The site on this DUF721 domain-containing protein posed a mixed chemical problem: a binder had to satisfy exposed backbone along a strand, cover hydrophobic side chains on the neighbouring helices, and accommodate charges of both signs around them. Nothing here was measured; all structures and binding outcomes were computational predictions.

Target sequence: MNEDGYTLAELINEFYRRHNRESSLDEMKIIESWKSVVGGFIAAHTLDLRITKGILYVKVDADSLRNELMYSKSILLRNINRTTGTNILKDIVLI

Starting nanobody, numbered sequentially rather than by an antibody scheme: QVQLQESGGGLVQAGGSLRLSCAASGNISNIKRVGWYRQAPGKERELVASIESSGDTYYADSVKGRFTISRDNAKNTVYLQMNSLKPEDTAVYYCAAVARTRRGNGDHSITITTYWGQGTQVTVSS

Predicted structure:
């Protein structure tokens, strides 16, 4: 083991470890800011939220609300990014 | 992880009152919101009322002024006081707890998940 040396594998592992932590923090910001982004009415009707591989999955309690949110996805995505200061979301999927 | 037990349903005449209870147990510290939903035969389940851990409440327009949601933190129980009941309030009423959860080992993701009770029947006769 030399004084300055990390193996390439160690540097790659540390890079991925740091990025995983940063992604988890950004996901937490998004989830915790949901009410601020969508307002109290939509938040009260939200049943499930999760983020997987940059996709925010949203379940709401009414089909009409789900359809309304589907048509507003691009605005919603922009508002999430602005409010949270994050850029990890690629899409929003209503389930 | 969260278990909910509803009680207080039954048969009541129009204009009458019932009080529903939802007792929560298990990993209850992460509950953000508790709500009452109802489902009549052939209809979609609908949110009736909810209360957040902050104390903020929500009511559907169809029940505003007649129903009151409240919480007793010492008993980990949420109540729905239903007054001036109408036949159209007839439904199975479900308690739902919305909780912040963490997926298992190695997964640092935070999710919002809803847990459901088994339901209690409310029947309002004319």
């Amino acid at each position: 083991m030399n004084e300055d040396g990390y193996t390439l594998a160690e540097l790659i592992n540390e890079f991925y470890r740091r990025h995983n932590r940063e992604s988890s923090l950004d996901e937490m910001k998004i989830i915790e800011s949901w009410k601020s982004v969508v307002g109290g009415f939509i938040a009260a009707h939200t049943l499930d939220l999760r983020i997987t591989k940059g996709i925010l999955y949203v379940k709401v309690d009414a089909d009409s609300l789900r359809n309304e949110l589907m048509y507003s996805k691009s605005i919603l995505l922009r508002n999430i990014n602005r409010t949270t200061g994050t850029n990890i979301l690629k899409d929003i999927v209503l389930i | 992880q969260v278990q909910l037990q509803e009680s207080g349903g039954g048969l009541v005449q129009a204009g009458g009152s019932l009080r529903l209870s939802c007792a929560a147990s298990g990993n209850i510290s992460n509950i953000k919101r508790v709500g009452w939903y109802r489902q009549a035969p052939g209809k979609e389940r609908e949110l009736v009322a909810s209360i957040e851990s902050s104390g903020d409440t929500y009511y559907a327009d169809s029940v505003k002024g007649r129903f009151t949601i409240s919480r007793d933190n010492a008993k980990n129980t949420v109540y729905l006081q239903m007054n001036s009941l109408k036949p159209e309030d007839t439904a199975v009423y479900y308690c739902a707890a919305v909780a912040r959860t963490r997926r298992g080992n190695g997964d640092h993701s935070i999710t919002i998940t809803t847990y459901w009770g088994q339901g209690t029947q409310v029947t309002v006769s004319s």

In the starting model, CDR3 ran along the target's strand at Leu47 to Arg50, while CDR1, CDR2 and the framework met the surface beside it. Each trial altered the best design so far, called the incumbent.

## Trial 1

R33Y/D56E/Y58F/I112L left the predicted hold on the target far looser than that of the starting design. Binder Arg33 had hydrogen-bonded to the backbone of target Ala43 and Thr46, while Asp56 had paired with target Lys35, Tyr58 had hydrogen-bonded to target His45, and Ile112 had rested against target Ile31 and Leu49. The variant could not be placed reliably, so no single replacement could be blamed.

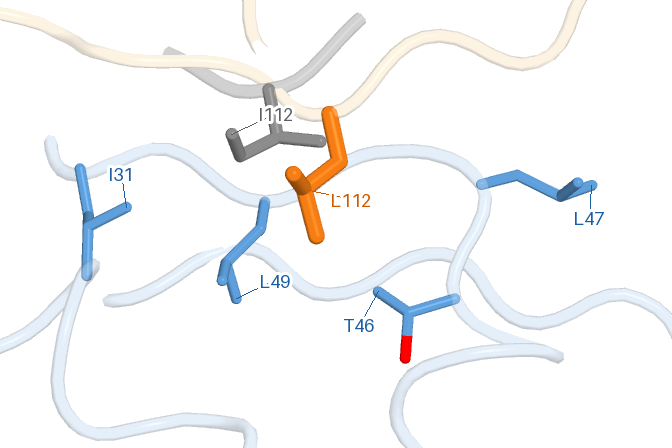
I112L near target Ile31, Thr46, Leu47 and Leu49, with the old side chain gray, the new one orange and target residues blue. Here and below, any dashes link polar atoms that lie close in one sampled model; a bond that most other predictions lack is treated as absent in the text.

## Trial 2

Against the incumbent, R100Q/I110L likely lost on predicted binding. Binder Arg100 had formed a salt bridge with target Glu32, which neutral glutamine only grazed. Leu110 kept isoleucine's contact with target Met28 and also reached Ile31 and Glu32, so wider packing was no guarantee of improvement.

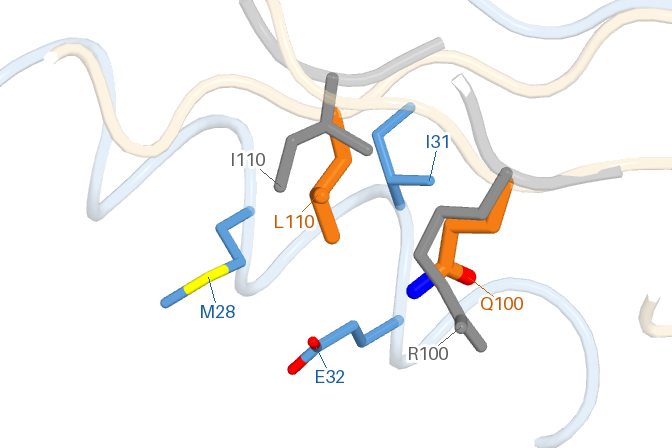
I110L and R100Q beside target Met28, Ile31 and Glu32.

## Trial 3

Edited by R100G/I110V, the binder was expected to bind less strongly. Glycine gave up the contact with target Glu32, the shorter valine merely brushed target Met28 and its surroundings, and the binder shifted position. Shrinking both side chains may have left CDR3 poorly supported.

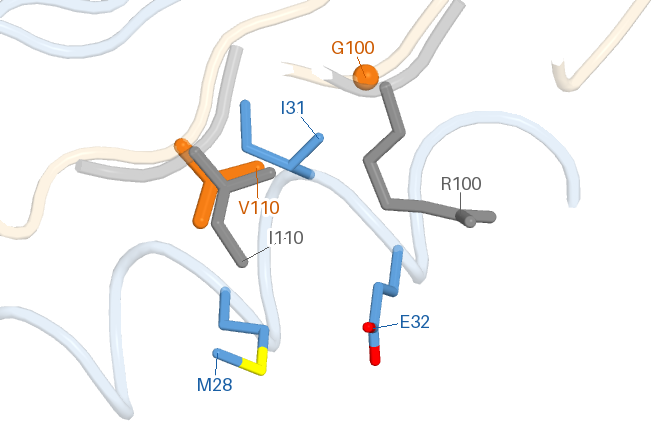
I110V and R100G with target Met28, Ile31 and Glu32.

## Trial 4

The E52L/Y58W/V98A/T113I variant was predicted to bind far less tightly than the incumbent, and no dependable arrangement emerged. Leucine could not keep binder Glu52's salt bridge to target Lys35, and tryptophan may have fitted badly where Tyr58 had met target Phe41, Ala44 and His45. Binder Val98 and Thr113 had made only glancing contacts.

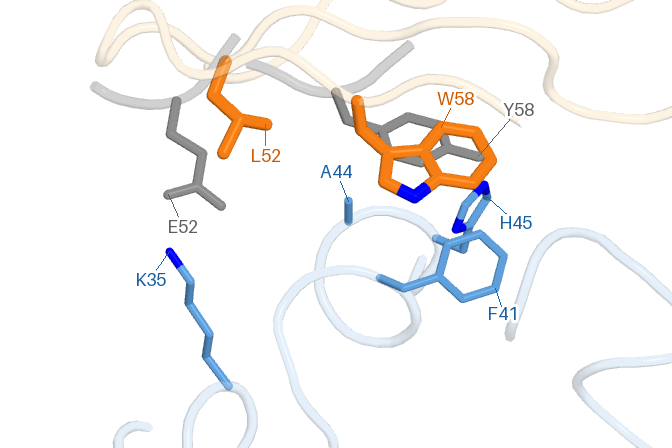
Y58W and E52L near target Lys35, Phe41, Ala44 and His45.

## Trial 5

Versus the incumbent, R33L/Y58W/V98I/T111Q bound far worse in the model, with no trustworthy placement. Leucine's side chain could not donate binder Arg33's hydrogen bonds to the target backbone. That was one plausible cost, but Tyr58, the marginal Val98, and Thr111, which had leaned on target Arg50, all changed too.

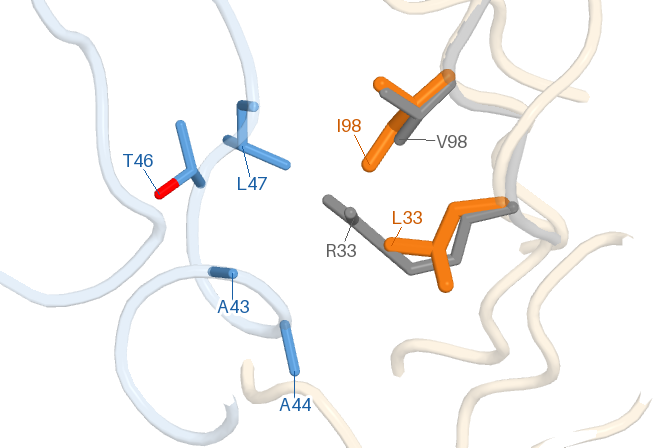
R33L and V98I laid onto the earlier design's pose, by target Ala43, Ala44, Thr46 and Leu47.

## Trial 6

R100L/I112L tightened the predicted hold and became the incumbent. Binder Leu100 surrendered the salt bridge and only skimmed target Ile31 and Glu32. Leu112 kept the backbone hydrogen bond and packing with target Leu49, though it no longer pressed against Ile31. These contacts did not explain the gain, but they suggested that the Glu32 salt bridge was dispensable.

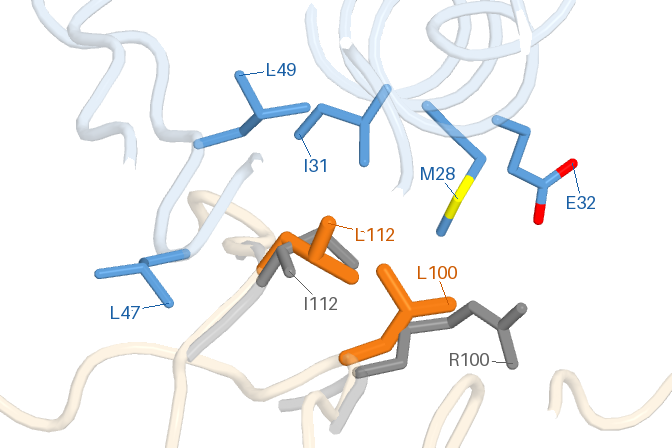
I112L and R100L among target Met28, Ile31, Glu32, Leu47 and Leu49.

## Trial 7

Against the incumbent, K32R/R33K/R103D/I110V likely lost on computed binding. Binder Arg32 gained a salt bridge to target Glu32, Lys33 bonded to the target backbone at Ala43, Ala44 and Thr46, and Val110 met target Met28 and Ile31. However, Asp103 dropped arginine's hydrogen bond to target Thr52, and binder Thr114 lost its backbone pairing with target Leu47. Those losses may have outweighed the added contacts.

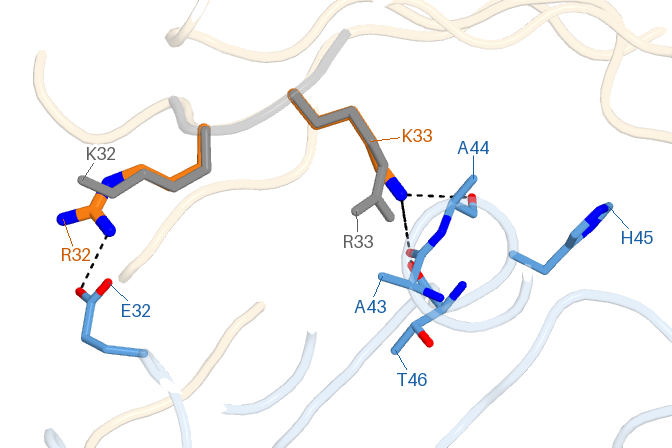
R33K and K32R near target Glu32 and Ala43 through Thr46.

## Trial 8

With R33K/T113V, the binder was expected to bind much less strongly. Lys33 again reached the target backbone but lacked arginine's packing against Ala44, while Val113 stayed peripheral. Despite some new contacts nearby, the bond from binder Arg103 to target Thr52 disappeared, as did the backbone pairing of Thr114 with target Leu47. Both Lys33 variants so far had lost that pairing, hinting that lysine seated the binder differently.

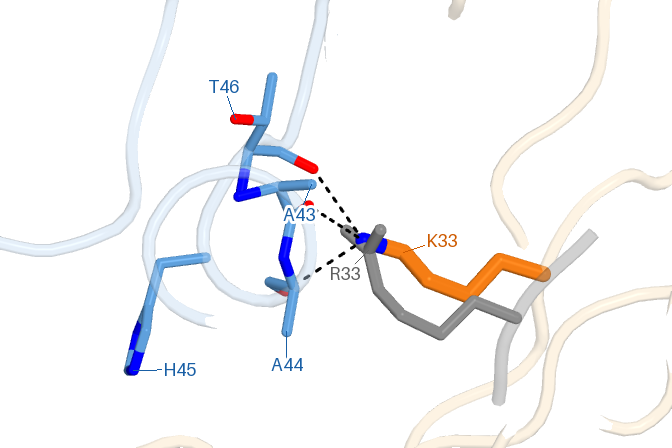
R33K beside target Ala43, Ala44, His45 and Thr46.

## Trial 9

The T111F/L112K variant was computed to bind far less tightly than the incumbent. Binder Phe111 still lay against target Arg50. Lys112 kept the backbone bond to target Leu49 but packed against Ile31 instead. Putting a charge among these hydrophobic residues probably carried a desolvation cost, although phenylalanine could also have contributed.

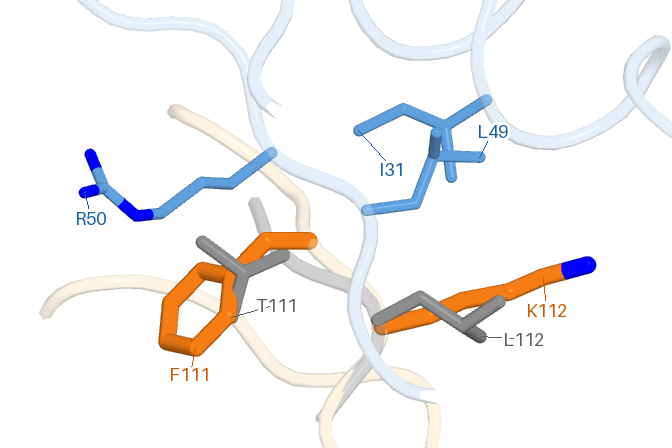
L112K and T111F with target Ile31, Leu49 and Arg50.

## Trial 10

Versus the incumbent, K32R/T111S bound better in the model, and both replacements were carried forward. Binder Arg32 made faint contact with target Glu32, where lysine had made no steady one, and Ser111 stayed against target Arg50. Elsewhere, binder Leu100 settled onto target Met28 and Leu112 onto target Ile31, so the benefit may have come indirectly through snugger hydrophobic packing.

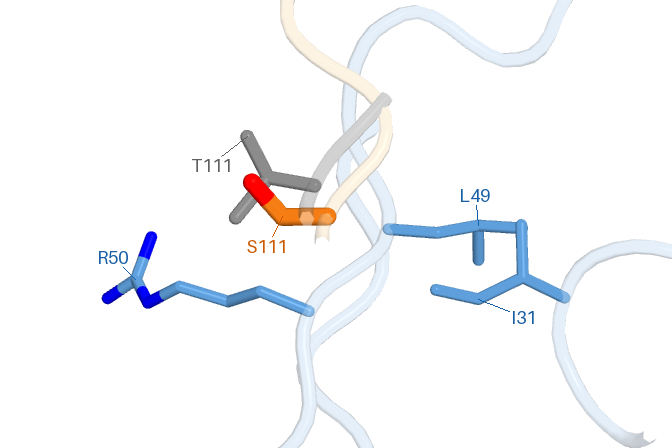
T111S near target Ile31, Leu49 and Arg50.

## Trial 11

Y58W/R103S/S111T/T113P left the predicted hold far looser, and the docking was uncertain. The binder side chains that had hydrogen-bonded to target His45 and Thr52 were both replaced, and threonine returned at 111. Proline may also have distorted the backbone between binder Leu112 and Thr114, which both paired with the target strand.

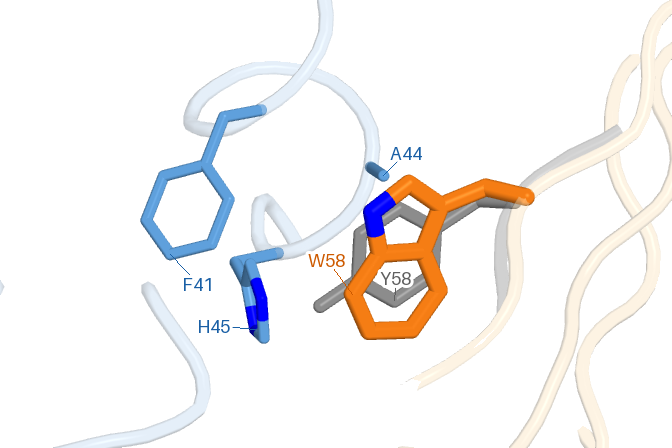
Y58W laid onto the earlier design's pose, by target Phe41, Ala44 and His45.

## Trial 12

Against the incumbent, R33K/Y58P/S111V/L112Y likely lost heavily on modelled binding, yielding no convincing complex. Proline removed the binder ring that had covered target Phe41 and Ala44, and tyrosine at 112 may have crowded target Ile31 and Leu49. Neither effect could be separated from the replacements at 33 and 111.

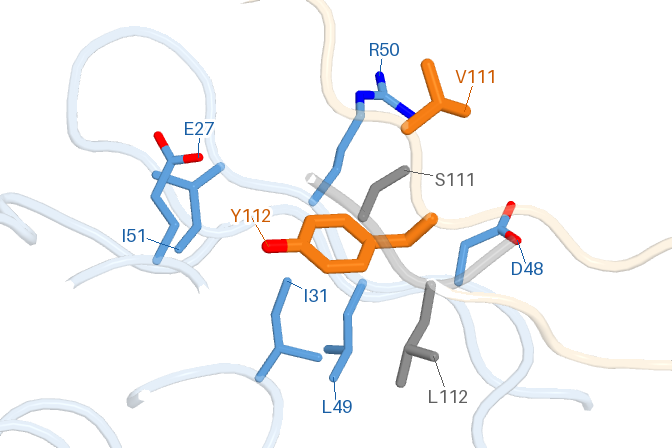
L112Y and S111V laid onto the earlier design's pose, near target Glu27, Ile31 and Asp48 through Ile51.

## Trial 13

Edited by R33N/D107S, the binder was predicted to bind much less strongly. Asn33 kept none of arginine's contacts with target Ala43, Ala44 and Thr46, presumably because it was too short. Binder position 107 had no lasting contact before or after, making R33N the likelier cause.

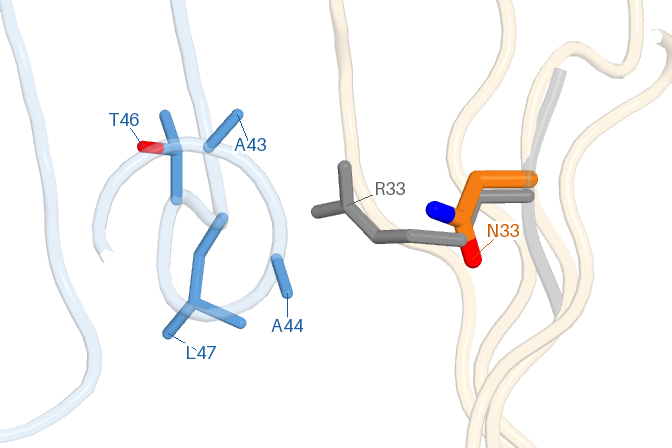
R33N with target Ala43, Ala44, Thr46 and Leu47.

## Trial 14

The R33E/L100I/D107K/L112F variant was expected to bind far less tightly than the incumbent and could not be positioned with confidence. Glutamate at binder position 33 would have offered negative charge to target carbonyls that needed donors. The leucines covering target Met28, Ile31 and Leu49 were also replaced, along with the noncontacting Asp107.

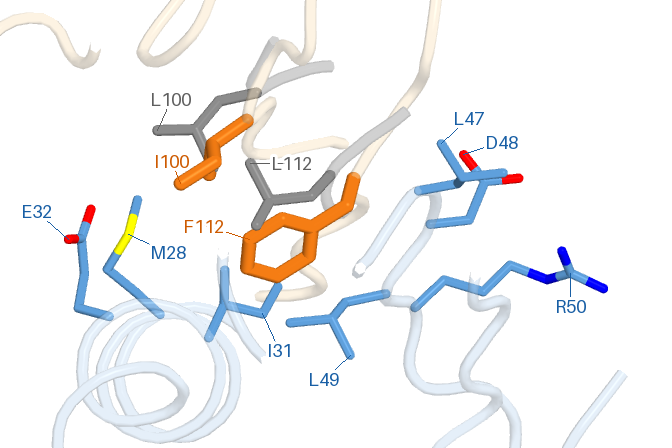
L112F and L100I laid onto the earlier design's pose, near target Met28, Ile31, Glu32 and Leu47 through Arg50.

## Trial 15

Versus the incumbent, S111E/T113S bound about equally well in the model and was not kept. Binder Glu111 added a salt bridge to target Arg50, while Ser113, like threonine, only grazed target Leu47 and Asp48. The new ion pair may have done little more than repay its desolvation cost.

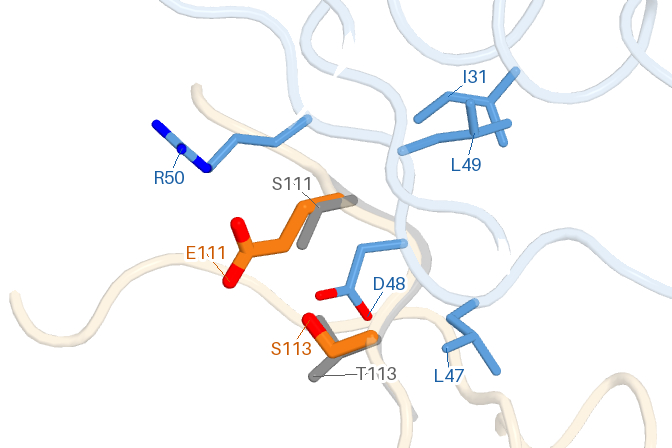
S111E and T113S beside target Ile31 and Leu47 through Arg50.

## Trial 16

R103I/T114I left the computed hold far looser, with no reliable binding geometry. Binder Arg103 had hydrogen-bonded to target Thr52, and Thr114 had engaged target Leu47 and Asp48 through hydrogen bonds and packing. Isoleucine kept threonine's branched shape but lacked its hydroxyl, so lost polar contacts at either position were a plausible cause.

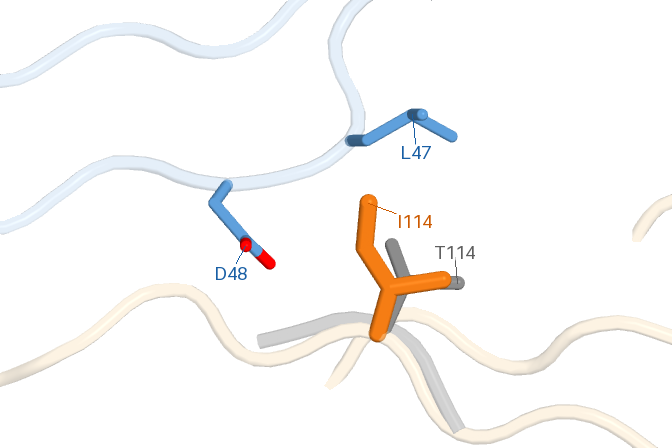
T114I laid onto the earlier design's pose, by target Leu47 and Asp48.

## Trial 17

Against the incumbent, E52D/S54D/H108P/T113K likely won on predicted binding and was kept. Binder Asp52 preserved the salt bridge to target Lys35, and Asp54 added another from a previously idle position. Pro108 lay against target Ser24, where histidine had made no steady contact, and Lys113 remained marginal. Binder Tyr58 gained packing with target His45, while Leu100 slipped off target Met28. The acidic cluster and a stiffer CDR3 could each have helped.

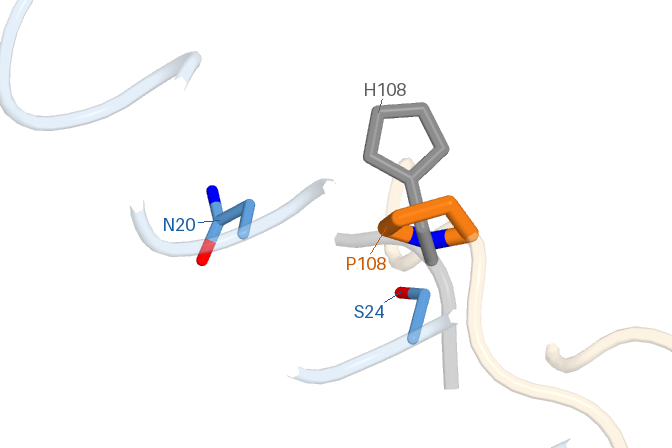
H108P near target Asn20 and Ser24.

## What the predictions favored

The best design came from trial 17 and carried K32R/E52D/S54D/R100L/H108P/T111S/I112L/T113K. It was predicted to bind far better than the start, with a confidently modelled interface.

Final sequence: QVQLQESGGGLVQAGGSLRLSCAASGNISNIRRVGWYRQAPGKERELVASIDSDGDTYYADSVKGRFTISRDNAKNTVYLQMNSLKPEDTAVYYCAAVALTRRGNGDPSISLKTYWGQGTQVTVSS

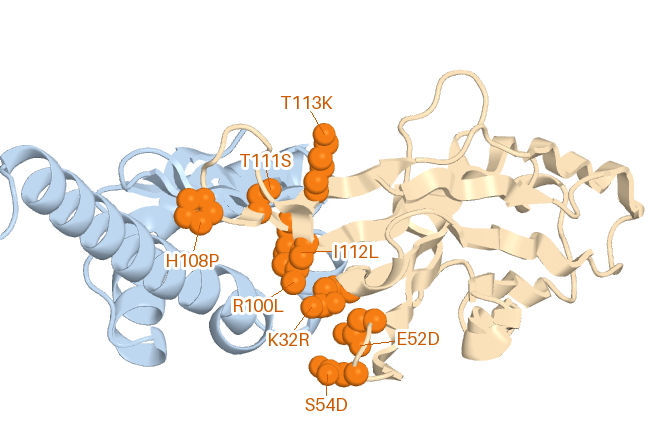
The whole final complex, with the target pale blue, the binder pale orange and side chains that differ from the start as orange spheres.

The predictions favored a CDR3 paired with the target's strand, with binder Leu112 on target Leu49 and Ile31, and Thr114 on target Leu47 and Asp48. Around that core, Ile110 covered target Met28, a small Ser111 sat against target Arg50, Pro108 met target Ser24, and Arg103 hydrogen-bonded to target Ile51 and Thr52. Outside CDR3, they favored the long donor Arg33 at the backbone of target Ala43 and Thr46, aromatic Tyr58 over target Phe41, Ala44 and His45, and aspartates at 52, 54 and 56 around target Lys35. Framework Tyr37, Leu47 and Trp116 also made contact but were never varied.

The predictions disfavored every variant that replaced binder Arg33, Tyr58, Arg103, Ile110 or Thr114, or put a charged or aromatic residue at 112, although those replacements always came with others. They also argued against chasing salt bridges for their own sake: variants that added one to target Glu32 or Arg50 brought no predicted gain.